# Substitutions in an antibody Fv modelled against FimG

The target was FimG, a fimbrial protein from Gammaproteobacteria, in a sequence that may represent only one domain.

Target sequence: MTAIVTGSTDNTGYYKNEGTAENIQIELRDDQDATLKNGDSKTVIVDEITRNAQFPLKARAITVNGNASQGTIEALINVIYIWQ

The site lay mostly on strands. Ile4, Ile80 and Ile82 offered a hydrophobic surface, beside a largely polar stretch running from the loop residue Asn38 through Asp40 and Ser41 to Thr43.

Starting heavy and light variable domains: VH: EVQLQESGPSLVKPSQTLSLTCSVTGDSITNGFWSWIRKFPGNKLEYMGYIVSDGRTIYHPSLKSRISITRDTSKNQYYLQLNSVTTEDTATYYCARNLGEYWGQGTSVTVSS VL: DIVLTQSPATLSVTPGDSVSLSCRASQSVSNKLHWYQQKSHESPRLLIKYASTLESGIPSRFSGSGSGTDFTLSINSVETEDFGMYFCQQFLSALFTFGGGTKLEIK

Predicted starting complex, target first:
């Protein structure tokens, strides 16, 4: 199974903060600490017994250009699944 | 800034293979997914297919028997091959990043004897 | 395939008018819908993301609304540079599809 991650990005190419904090981006990583930018995909293993798949994700706030302000941090990430 | 540029022939004969190149600057084609989209006469758009970051391809079912999308990461280029073309494949062909956040200029392809 | 039906096919307006363009999906696509503009002799450009989020650099006279099956692109006080084609696109499924387009033209 392939999972594609998508979301809004800003000029840094990372996910845009929809919250109030300025100069903050969201970086998404997989369970192997590889960065998942907008449109990136990952192959996930389907458990043969449960017929479930897990797509573990890590998120962190970053400040690519510095000068982060106080405020909220919010991001909407979409996942598109492809069963193969 | 990400930029995409299509190149290839503007005239292809029926039954031949249409081959197009998309050259990408400003980002690596190993980031995100990379698409081929065409616009027919009459202004209808078709999402033909795309190559995802791990190299898998997804194709429109109507094209699956004739389409191939490949890439060369060392050249930062990806390619369209469309086999056995007919006049119905006459269109402007675009390469695009992801769903369509960046588009190439488009290349007009006519399929004619 | 998820079919997107855009209406009207052509909309003739005078600059300064406010207009709404419709996109209807054959099944729910949640908010997984983008809007694109294509002017004559140009490539399409992204206007609205996720039904309602304005793309960076797009004038605020453009807005999007809707969810599920019925979506609207609104232009408040059309300007001469706004004439051209408008397309909706769904990405709920991995087989992405476009609507048939609406042509916005000068009256």
């Amino acid at each position: 199974m392939t999972a594609i991650v998508t979301g809004s990005t800003d000029n840094t190419g990372y996910y845009k903060n929809e919250g109030t904090a300025e100069n903050i981006q969201i970086e998404l990583r997989d369970d192997q600490d590889a960065t998942l930018k907008n449109g990136d995909s990952k192959t996930v293993i389907v458990d043969e017994i449960t017929r479930n798949a897990q797509f573990p994700l890590k998120a962190r706030a970053i400040t690519v250009n510095g000068n982060a302000s106080q405020g909220t941090i919010e991001a909407l990430i979409n996942v598109i699944y492809i069963w193969q | 800034e990400v930029q995409l540029q299509e190149s290839g022939p503007s005239l292809v004969k029926p039954s031949q293979t249409l081959s197009l190149t998309c050259s990408v600057t400003g980002d690596s084609i190993t980031n995100g997914f990379w698409s081929w989209i065409r616009k027919f006469p009459g202004n209808k758009l078709e999402y033909m297919g795309y190559i995802v970051s791990d190299g898998r391809t997804i194709y429109h079912p109507s094209l699956k028997s004739r389409i191939s999308i490949t890439r060369d990461t060392s050249k930062n280029q990806y390619y369209l091959q469309l086999n056995s073309v007919t006049t119905e494949d006459t269109a402007t062909y675009y390469c695009a990043r992801n769903l369509g956040e960046y588009w190439g200029q488009g290349t007009s392809v006519t399929v004619s004897s | 395939d998820i079919v997107l039906t855009q209406s009207p096919a052509t909309l003739s307006v005078t600059p300064g008018d406010s207009v709404s363009l419709s996109c209807r999906a054959s099944q729910s696509v949640s908010n997984k819908l983008h809007w694109y503009q294509q002017k004559s002799h140009e490539s399409p450009r992204l206007l609205i993301k996720y039904a309602s989020t304005l793309e960076s650099g797009i004038p605020s006279r453009f807005s999007g609304s809707g969810s599920g099956t019925d979506f609207t692109l609104s232009i408040n006080s059309v300007e001469t540079e706004d004439f051209g084609m408008y397309f909706c696109q769904q990405f709920l499924s991995a087989l992405f599809t476009f609507g048939g387009g609406t042509k916005l033209e000068i009256k």

All structures and binding outcomes here were computed, and none was measured experimentally. Numbering is sequential along each chain. Antibody residues are always marked heavy or light, and unmarked residues belong to FimG. Each mutant was compared with the baseline, the best design up to that point.

## Light threonine 53 to isoleucine

The light threonine 53 to isoleucine mutant, modelled in complex with FimG, appeared to be a stronger binder. In CDR-L2, the threonine had only grazed Ser8, whereas the isoleucine also brushed Glu18 and Leu76. A larger nonpolar side chain may have covered this edge of the site better, although such faint contacts explain little. The substitution was carried forward.

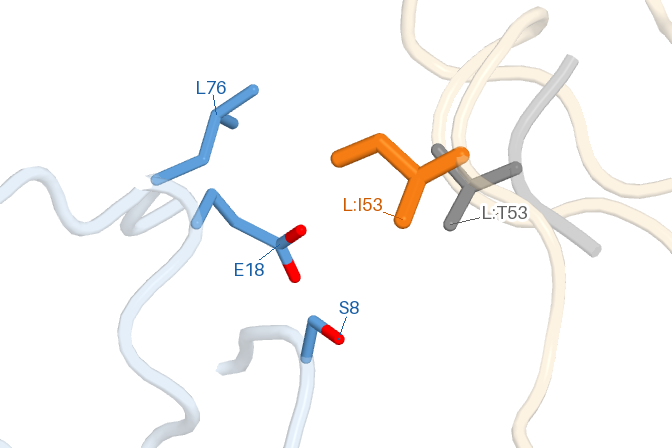
Light threonine 53 to isoleucine near Ser8, Glu18 and Leu76, with the old side chain gray, the new one orange and target residues blue. Each close-up shows one of several predicted models, with close polar atoms joined by dashes; a bond that most other predictions lack is treated as absent in the text.

## Heavy asparagine 31 to serine and heavy valine 52 to leucine

With heavy asparagine 31 to serine and heavy valine 52 to leucine, predicted binding improved. The CDR-H1 asparagine had hardly reached Asp40, but the serine hydrogen-bonded to it, a hydroxyl being a good donor to a carboxylate. In CDR-H2, the leucine lay against Ile4 and Ser41 as the valine had, perhaps filling the space more fully. Light Lys32 also recovered a hydrogen bond to Asn78 seen in the starting model. Either substitution could have been responsible, and both joined the baseline.

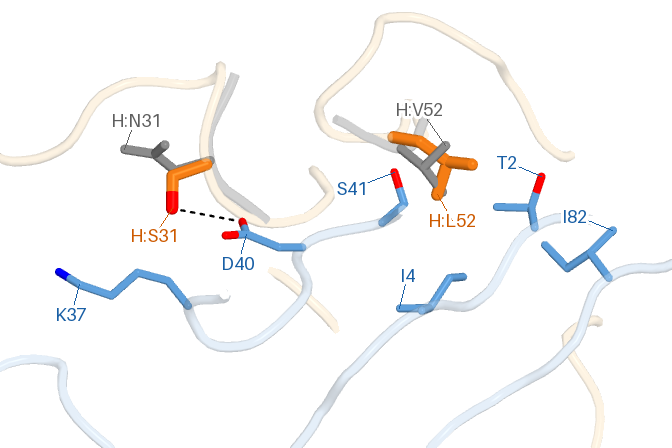
Heavy asparagine 31 to serine and heavy valine 52 to leucine, with Ile4, Asp40 and Ser41 among the target residues.

## Heavy aspartate 54 to glutamate and light serine 93 to threonine

The modelled complex suggested that heavy aspartate 54 to glutamate, with light serine 93 to threonine, tightened binding. In the baseline, the CDR-H2 aspartate only skimmed Ser41 and Thr43. The glutamate hydrogen-bonded to both, including the Thr43 backbone, plausibly because its extra methylene brought the carboxylate within reach. Light position 93, in CDR-L3, remained marginal to Ile80, and heavy Arg56 stopped packing against Thr2. The substitutions were not separated, and both were kept.

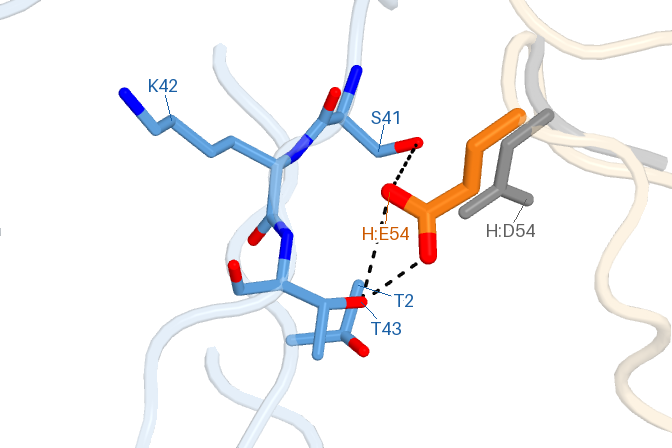
Heavy aspartate 54 to glutamate beside Ser41, Lys42 and Thr43.

## Heavy arginine 56 to tyrosine

In the model, the heavy arginine 56 to tyrosine mutant seemed no different as a binder. The CDR-H2 arginine had hydrogen-bonded to Thr2 and Gln84, while the tyrosine merely brushed Thr2 and Thr43. Heavy Glu101 also lost its bond to Asn38. Polar contacts that compete with water can yield little net gain, which may explain the indifference. The baseline stood.

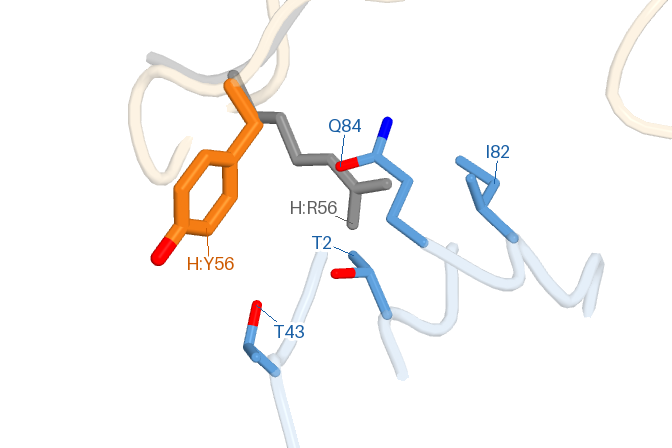
Heavy arginine 56 to tyrosine near Thr2, Thr43 and Gln84.

## Heavy glycine 32 to alanine and heavy phenylalanine 33 to tyrosine

For heavy glycine 32 to alanine with heavy phenylalanine 33 to tyrosine, predicted binding suffered badly. In the baseline CDR-H1, the glycine backbone hydrogen-bonded to Asp40 and the phenylalanine rested on Ile4 and Gly39. The mutant could not be placed reliably, so there were no new contacts to interpret. A methyl group might have crowded the loop, or a hydroxyl might have been buried without a partner. Neither substitution was kept.

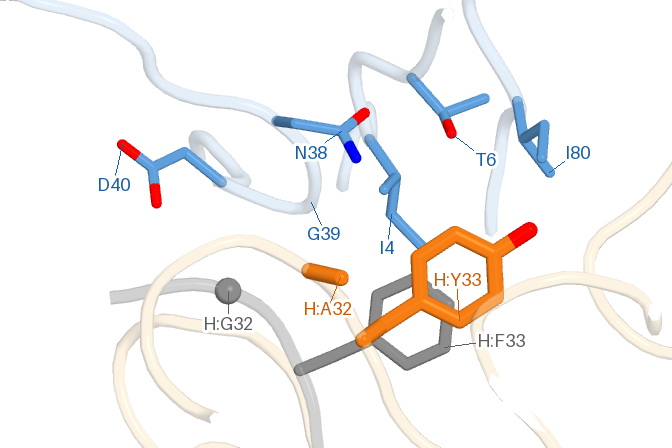
Heavy glycine 32 to alanine and heavy phenylalanine 33 to tyrosine, with Ile4, Gly39 and Asp40.

## Heavy glutamate 101 to leucine

The model indicated that heavy glutamate 101 to leucine loosened binding. The CDR-H3 glutamate had hydrogen-bonded to Asn38, which the leucine could only graze. A hydrocarbon is a poor partner for an amide, but the same bond had vanished in the heavy Tyr56 mutant without apparent cost, so its loss was probably not the whole explanation. The glutamate was retained.

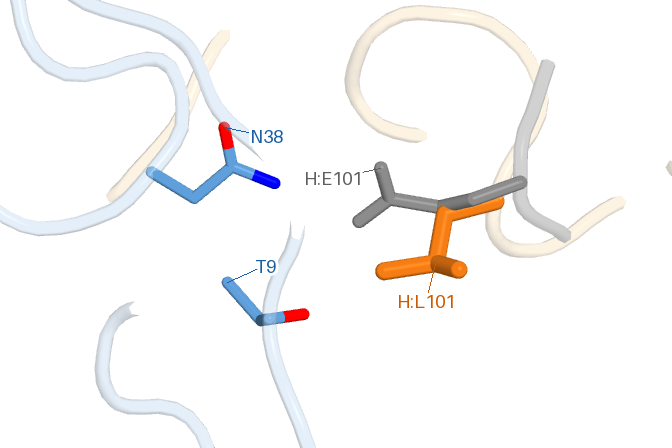
Heavy glutamate 101 to leucine near Thr9 and Asn38.

## Heavy isoleucine 58 to arginine and light phenylalanine 96 to tryptophan

Modelled with FimG, the mutant carrying heavy isoleucine 58 to arginine and light phenylalanine 96 to tryptophan looked a much weaker binder. The CDR-H2 arginine kept the isoleucine's packing on Ile82 and added a hydrogen bond to the Trp83 backbone. In CDR-L3, the phenylalanine had rested on Ile80, but the tryptophan lay against Ile4.

New packing appeared elsewhere, including light Phe91 on Ile80. However, heavy Ser31 lost its bond to Asp40, heavy Asn98 its bond to the Asn38 backbone, and light Lys32 its packing on Asn78. The added bulk over the isoleucines may have disturbed the surrounding fit, and the pair was discarded.

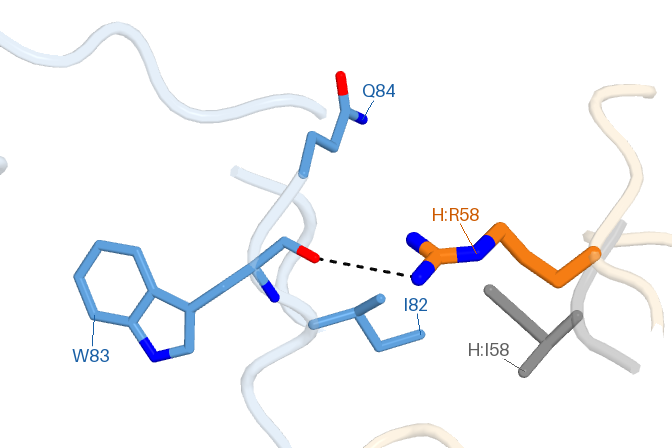
Heavy isoleucine 58 to arginine beside Ile82, Trp83 and Gln84.

## Heavy asparagine 98 to aspartate and light asparagine 31 to threonine

With heavy asparagine 98 to aspartate and light asparagine 31 to threonine, computed binding fell sharply. The CDR-H3 asparagine had hydrogen-bonded to the Asn38 backbone. The aspartate still bonded to Asn38, but no longer to its backbone, perhaps because a carboxylate cannot donate to a carbonyl. In CDR-L1, the asparagine's faint contact with Leu76 disappeared.

The antibody also shifted on FimG. Heavy Phe33 moved from Ile4 to Thr6, and heavy Ser31 and heavy Gly32 released Asp40. New bonds to the Asn38 and Gly39 backbones apparently did not compensate, and the baseline was unchanged.

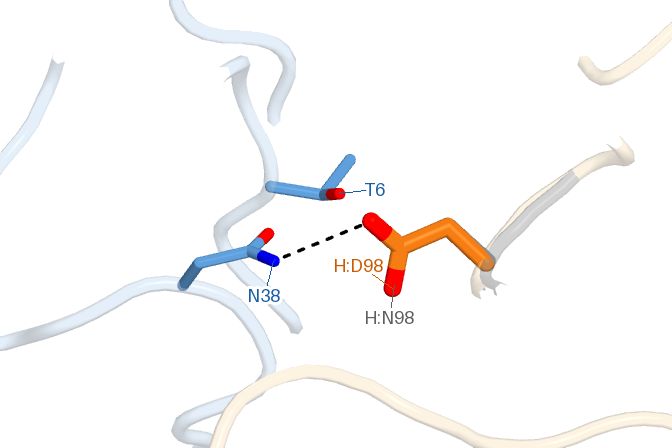
Heavy asparagine 98 to aspartate near Thr6 and Asn38, with the old binder laid onto the new pose.

## Heavy arginine 56 to leucine and heavy isoleucine 58 to valine

The model suggested that heavy arginine 56 to leucine, with heavy isoleucine 58 to valine, left binding essentially unchanged. The leucine packed against Thr2 in place of the arginine's hydrogen bonds, and the valine, nonpolar and branched like isoleucine, still covered Ile82. Heavy Glu101 again let go of Asn38. The pair was tolerated but not adopted.

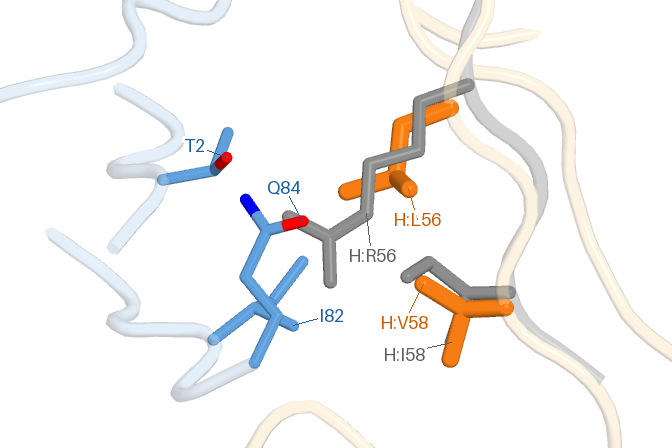
Heavy arginine 56 to leucine and heavy isoleucine 58 to valine, with Thr2, Ile82 and Gln84.

## Heavy tyrosine 50 to phenylalanine and heavy asparagine 98 to glutamine

The mutant with heavy tyrosine 50 to phenylalanine and heavy asparagine 98 to glutamine was predicted to be a weaker binder. The CDR-H2 ring kept its packing on Ile4 and now reached Ile82 too. The glutamine bonded to Asn38 but gave up the asparagine's backbone contact. Heavy Ser31 and heavy Gly32 lost Asp40, and heavy Phe33 left Gly39. The longer amide may have displaced the neighboring loop, although the ring substitution could also have contributed. Neither was carried forward.

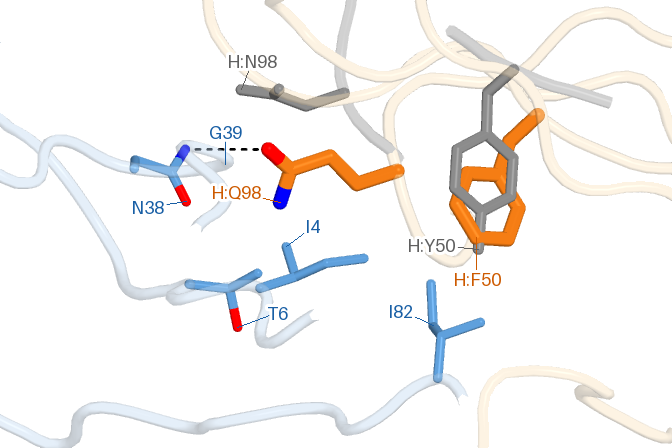
Heavy tyrosine 50 to phenylalanine and heavy asparagine 98 to glutamine, with Ile4, Asn38 and Ile82.

## Heavy glutamate 54 to threonine and heavy arginine 56 to valine

With heavy glutamate 54 to threonine and heavy arginine 56 to valine, predicted binding was largely unaffected. The hydrogen bonds to Ser41, Thr43, Thr2 and Gln84 gave way to glancing contacts, the threonine with Ser41 and the valine with Gln84. The contacts did not explain this tolerance, which cautioned against crediting the earlier gain to the glutamate's bonds. The baseline remained.

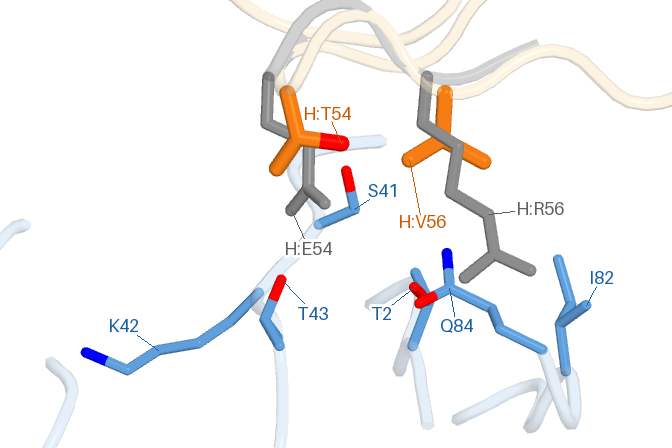
Heavy glutamate 54 to threonine and heavy arginine 56 to valine, with Thr2, Ser41, Thr43 and Gln84.

## Heavy leucine 52 to aspartate

The modelled complex suggested that heavy leucine 52 to aspartate weakened binding. The aspartate stayed against Ser41 and hydrogen-bonded to it, and heavy Arg56 gained a bond to Thr43. What disappeared was the packing on Ile4, which both valine and leucine had supplied. The new bonds probably could not pay for exchanging that cover for a charge beside a hydrophobic surface. The leucine stayed.

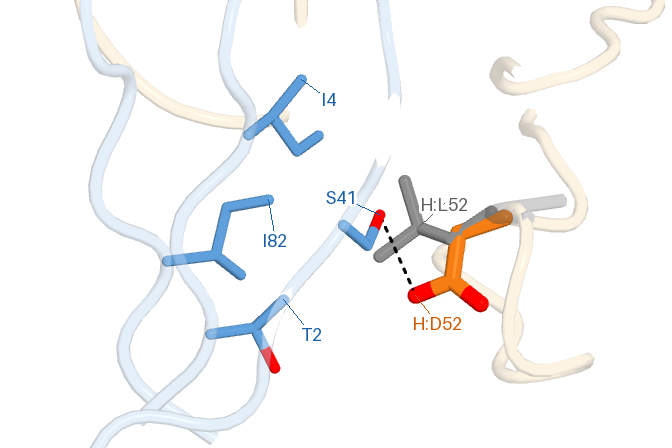
Heavy leucine 52 to aspartate beside Ile4 and Ser41.

## Heavy glycine 32 to asparagine and heavy arginine 56 to leucine

In the model, the mutant combining heavy glycine 32 to asparagine with heavy arginine 56 to leucine seemed a far weaker binder. The asparagine preserved the backbone bond to Asp40, and the leucine packed against the arginine's former partners, Thr2 and Gln84, so the contacts did not account for the drop. The leucine had been tolerated before, which raised the possibility that a side chain strained CDR-H1, though this was not tested alone. The pair was dropped.

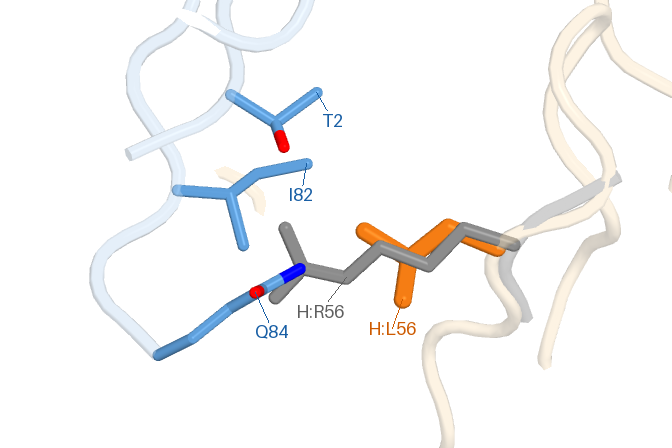
Heavy arginine 56 to leucine with Thr2, Ile82 and Gln84.

## Heavy glycine 32 to alanine and heavy glutamate 101 to isoleucine

For heavy glycine 32 to alanine with heavy glutamate 101 to isoleucine, predicted binding deteriorated severely. The original residues had bonded to Asp40 and Asn38, respectively, but the mutant gave no trustworthy arrangement to compare. Both substitutions were suspect, since the alanine had featured in the other unresolved complex and the isoleucine resembled the unfavorable leucine. Neither was kept.

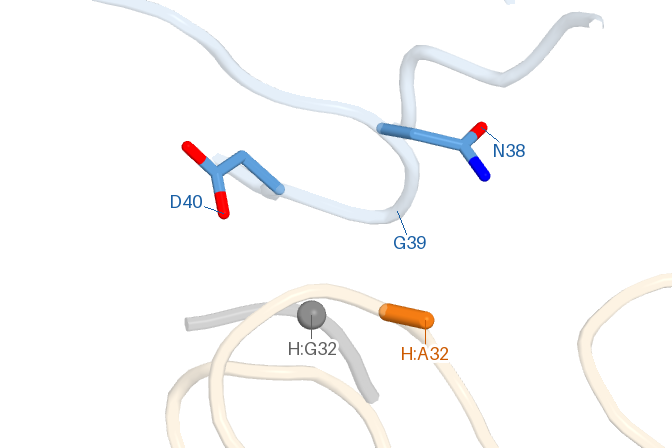
Heavy glycine 32 to alanine beside Asn38, Gly39 and Asp40.

## Heavy arginine 56 to leucine and light valine 29 to isoleucine

The model indicated that heavy arginine 56 to leucine, with light valine 29 to isoleucine, made no real difference to binding. The leucine again replaced hydrogen bonds to Thr2 and Gln84 with packing. Light position 29, in CDR-L1, made no persistent contact with FimG as either residue. The baseline held.

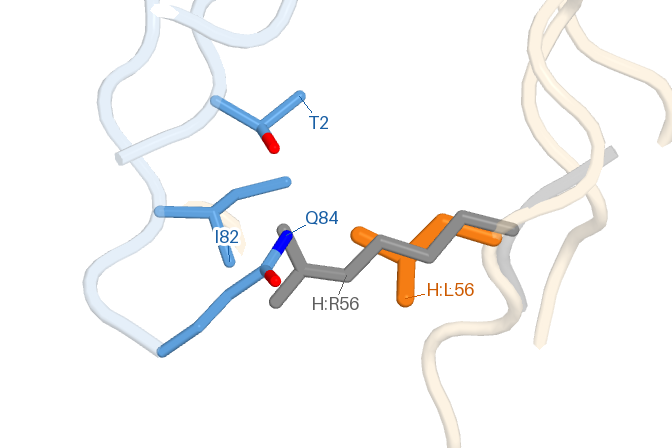
Heavy arginine 56 to leucine near Thr2 and Gln84.

## The final design and what FimG favored

The best design carried heavy Ser31, heavy Leu52, heavy Glu54, light Ile53 and light Thr93. It was predicted to bind far better than the starting antibody, although confidence in its interface was only moderate.

Final sequences: VH: EVQLQESGPSLVKPSQTLSLTCSVTGDSITSGFWSWIRKFPGNKLEYMGYILSEGRTIYHPSLKSRISITRDTSKNQYYLQLNSVTTEDTATYYCARNLGEYWGQGTSVTVSS VL: DIVLTQSPATLSVTPGDSVSLSCRASQSVSNKLHWYQQKSHESPRLLIKYASILESGIPSRFSGSGSGTDFTLSINSVETEDFGMYFCQQFLTALFTFGGGTKLEIK

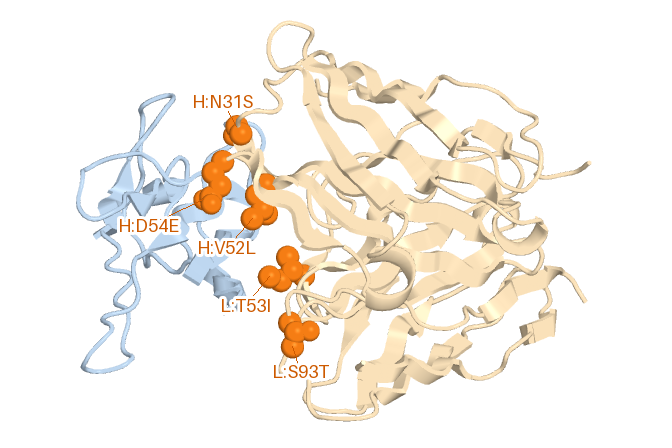
The final complex, with FimG pale blue, the antibody pale orange and side chains differing from the start as orange spheres.

The predictions favored nonpolar cover for the target's isoleucines: heavy Phe33, heavy Tyr50 and heavy Leu52 on Ile4, light Phe96 on Ile80, and light Ala94 with isoleucine or valine at heavy 58 on Ile82. Along the polar stretch they favored a small hydroxyl at heavy 31 and glycine at heavy 32 facing Asp40, with heavy Asn98 and heavy Glu101 at Asn38. Every mutant replacing heavy Gly32 or heavy Asn98 fared worse, though always alongside another substitution.

Light Ile53 was preferred to threonine near Leu76, while heavy 56, and to a less tested extent heavy 54, accepted varied side chains. Heavy Ser53 on Ser41, light Lys32 on Asn78, light Lys49 on Ser8 and light Tyr50 on Thr6 and Gly7 also supported the interface but were never varied.

The models argued against a carboxylate at heavy 52, an aliphatic residue at heavy 101, and enlarging heavy 58 and light 96 together. Extra hydrogen bonds did not help when they came at the expense of the packing on Ile4 or the hold on Asp40.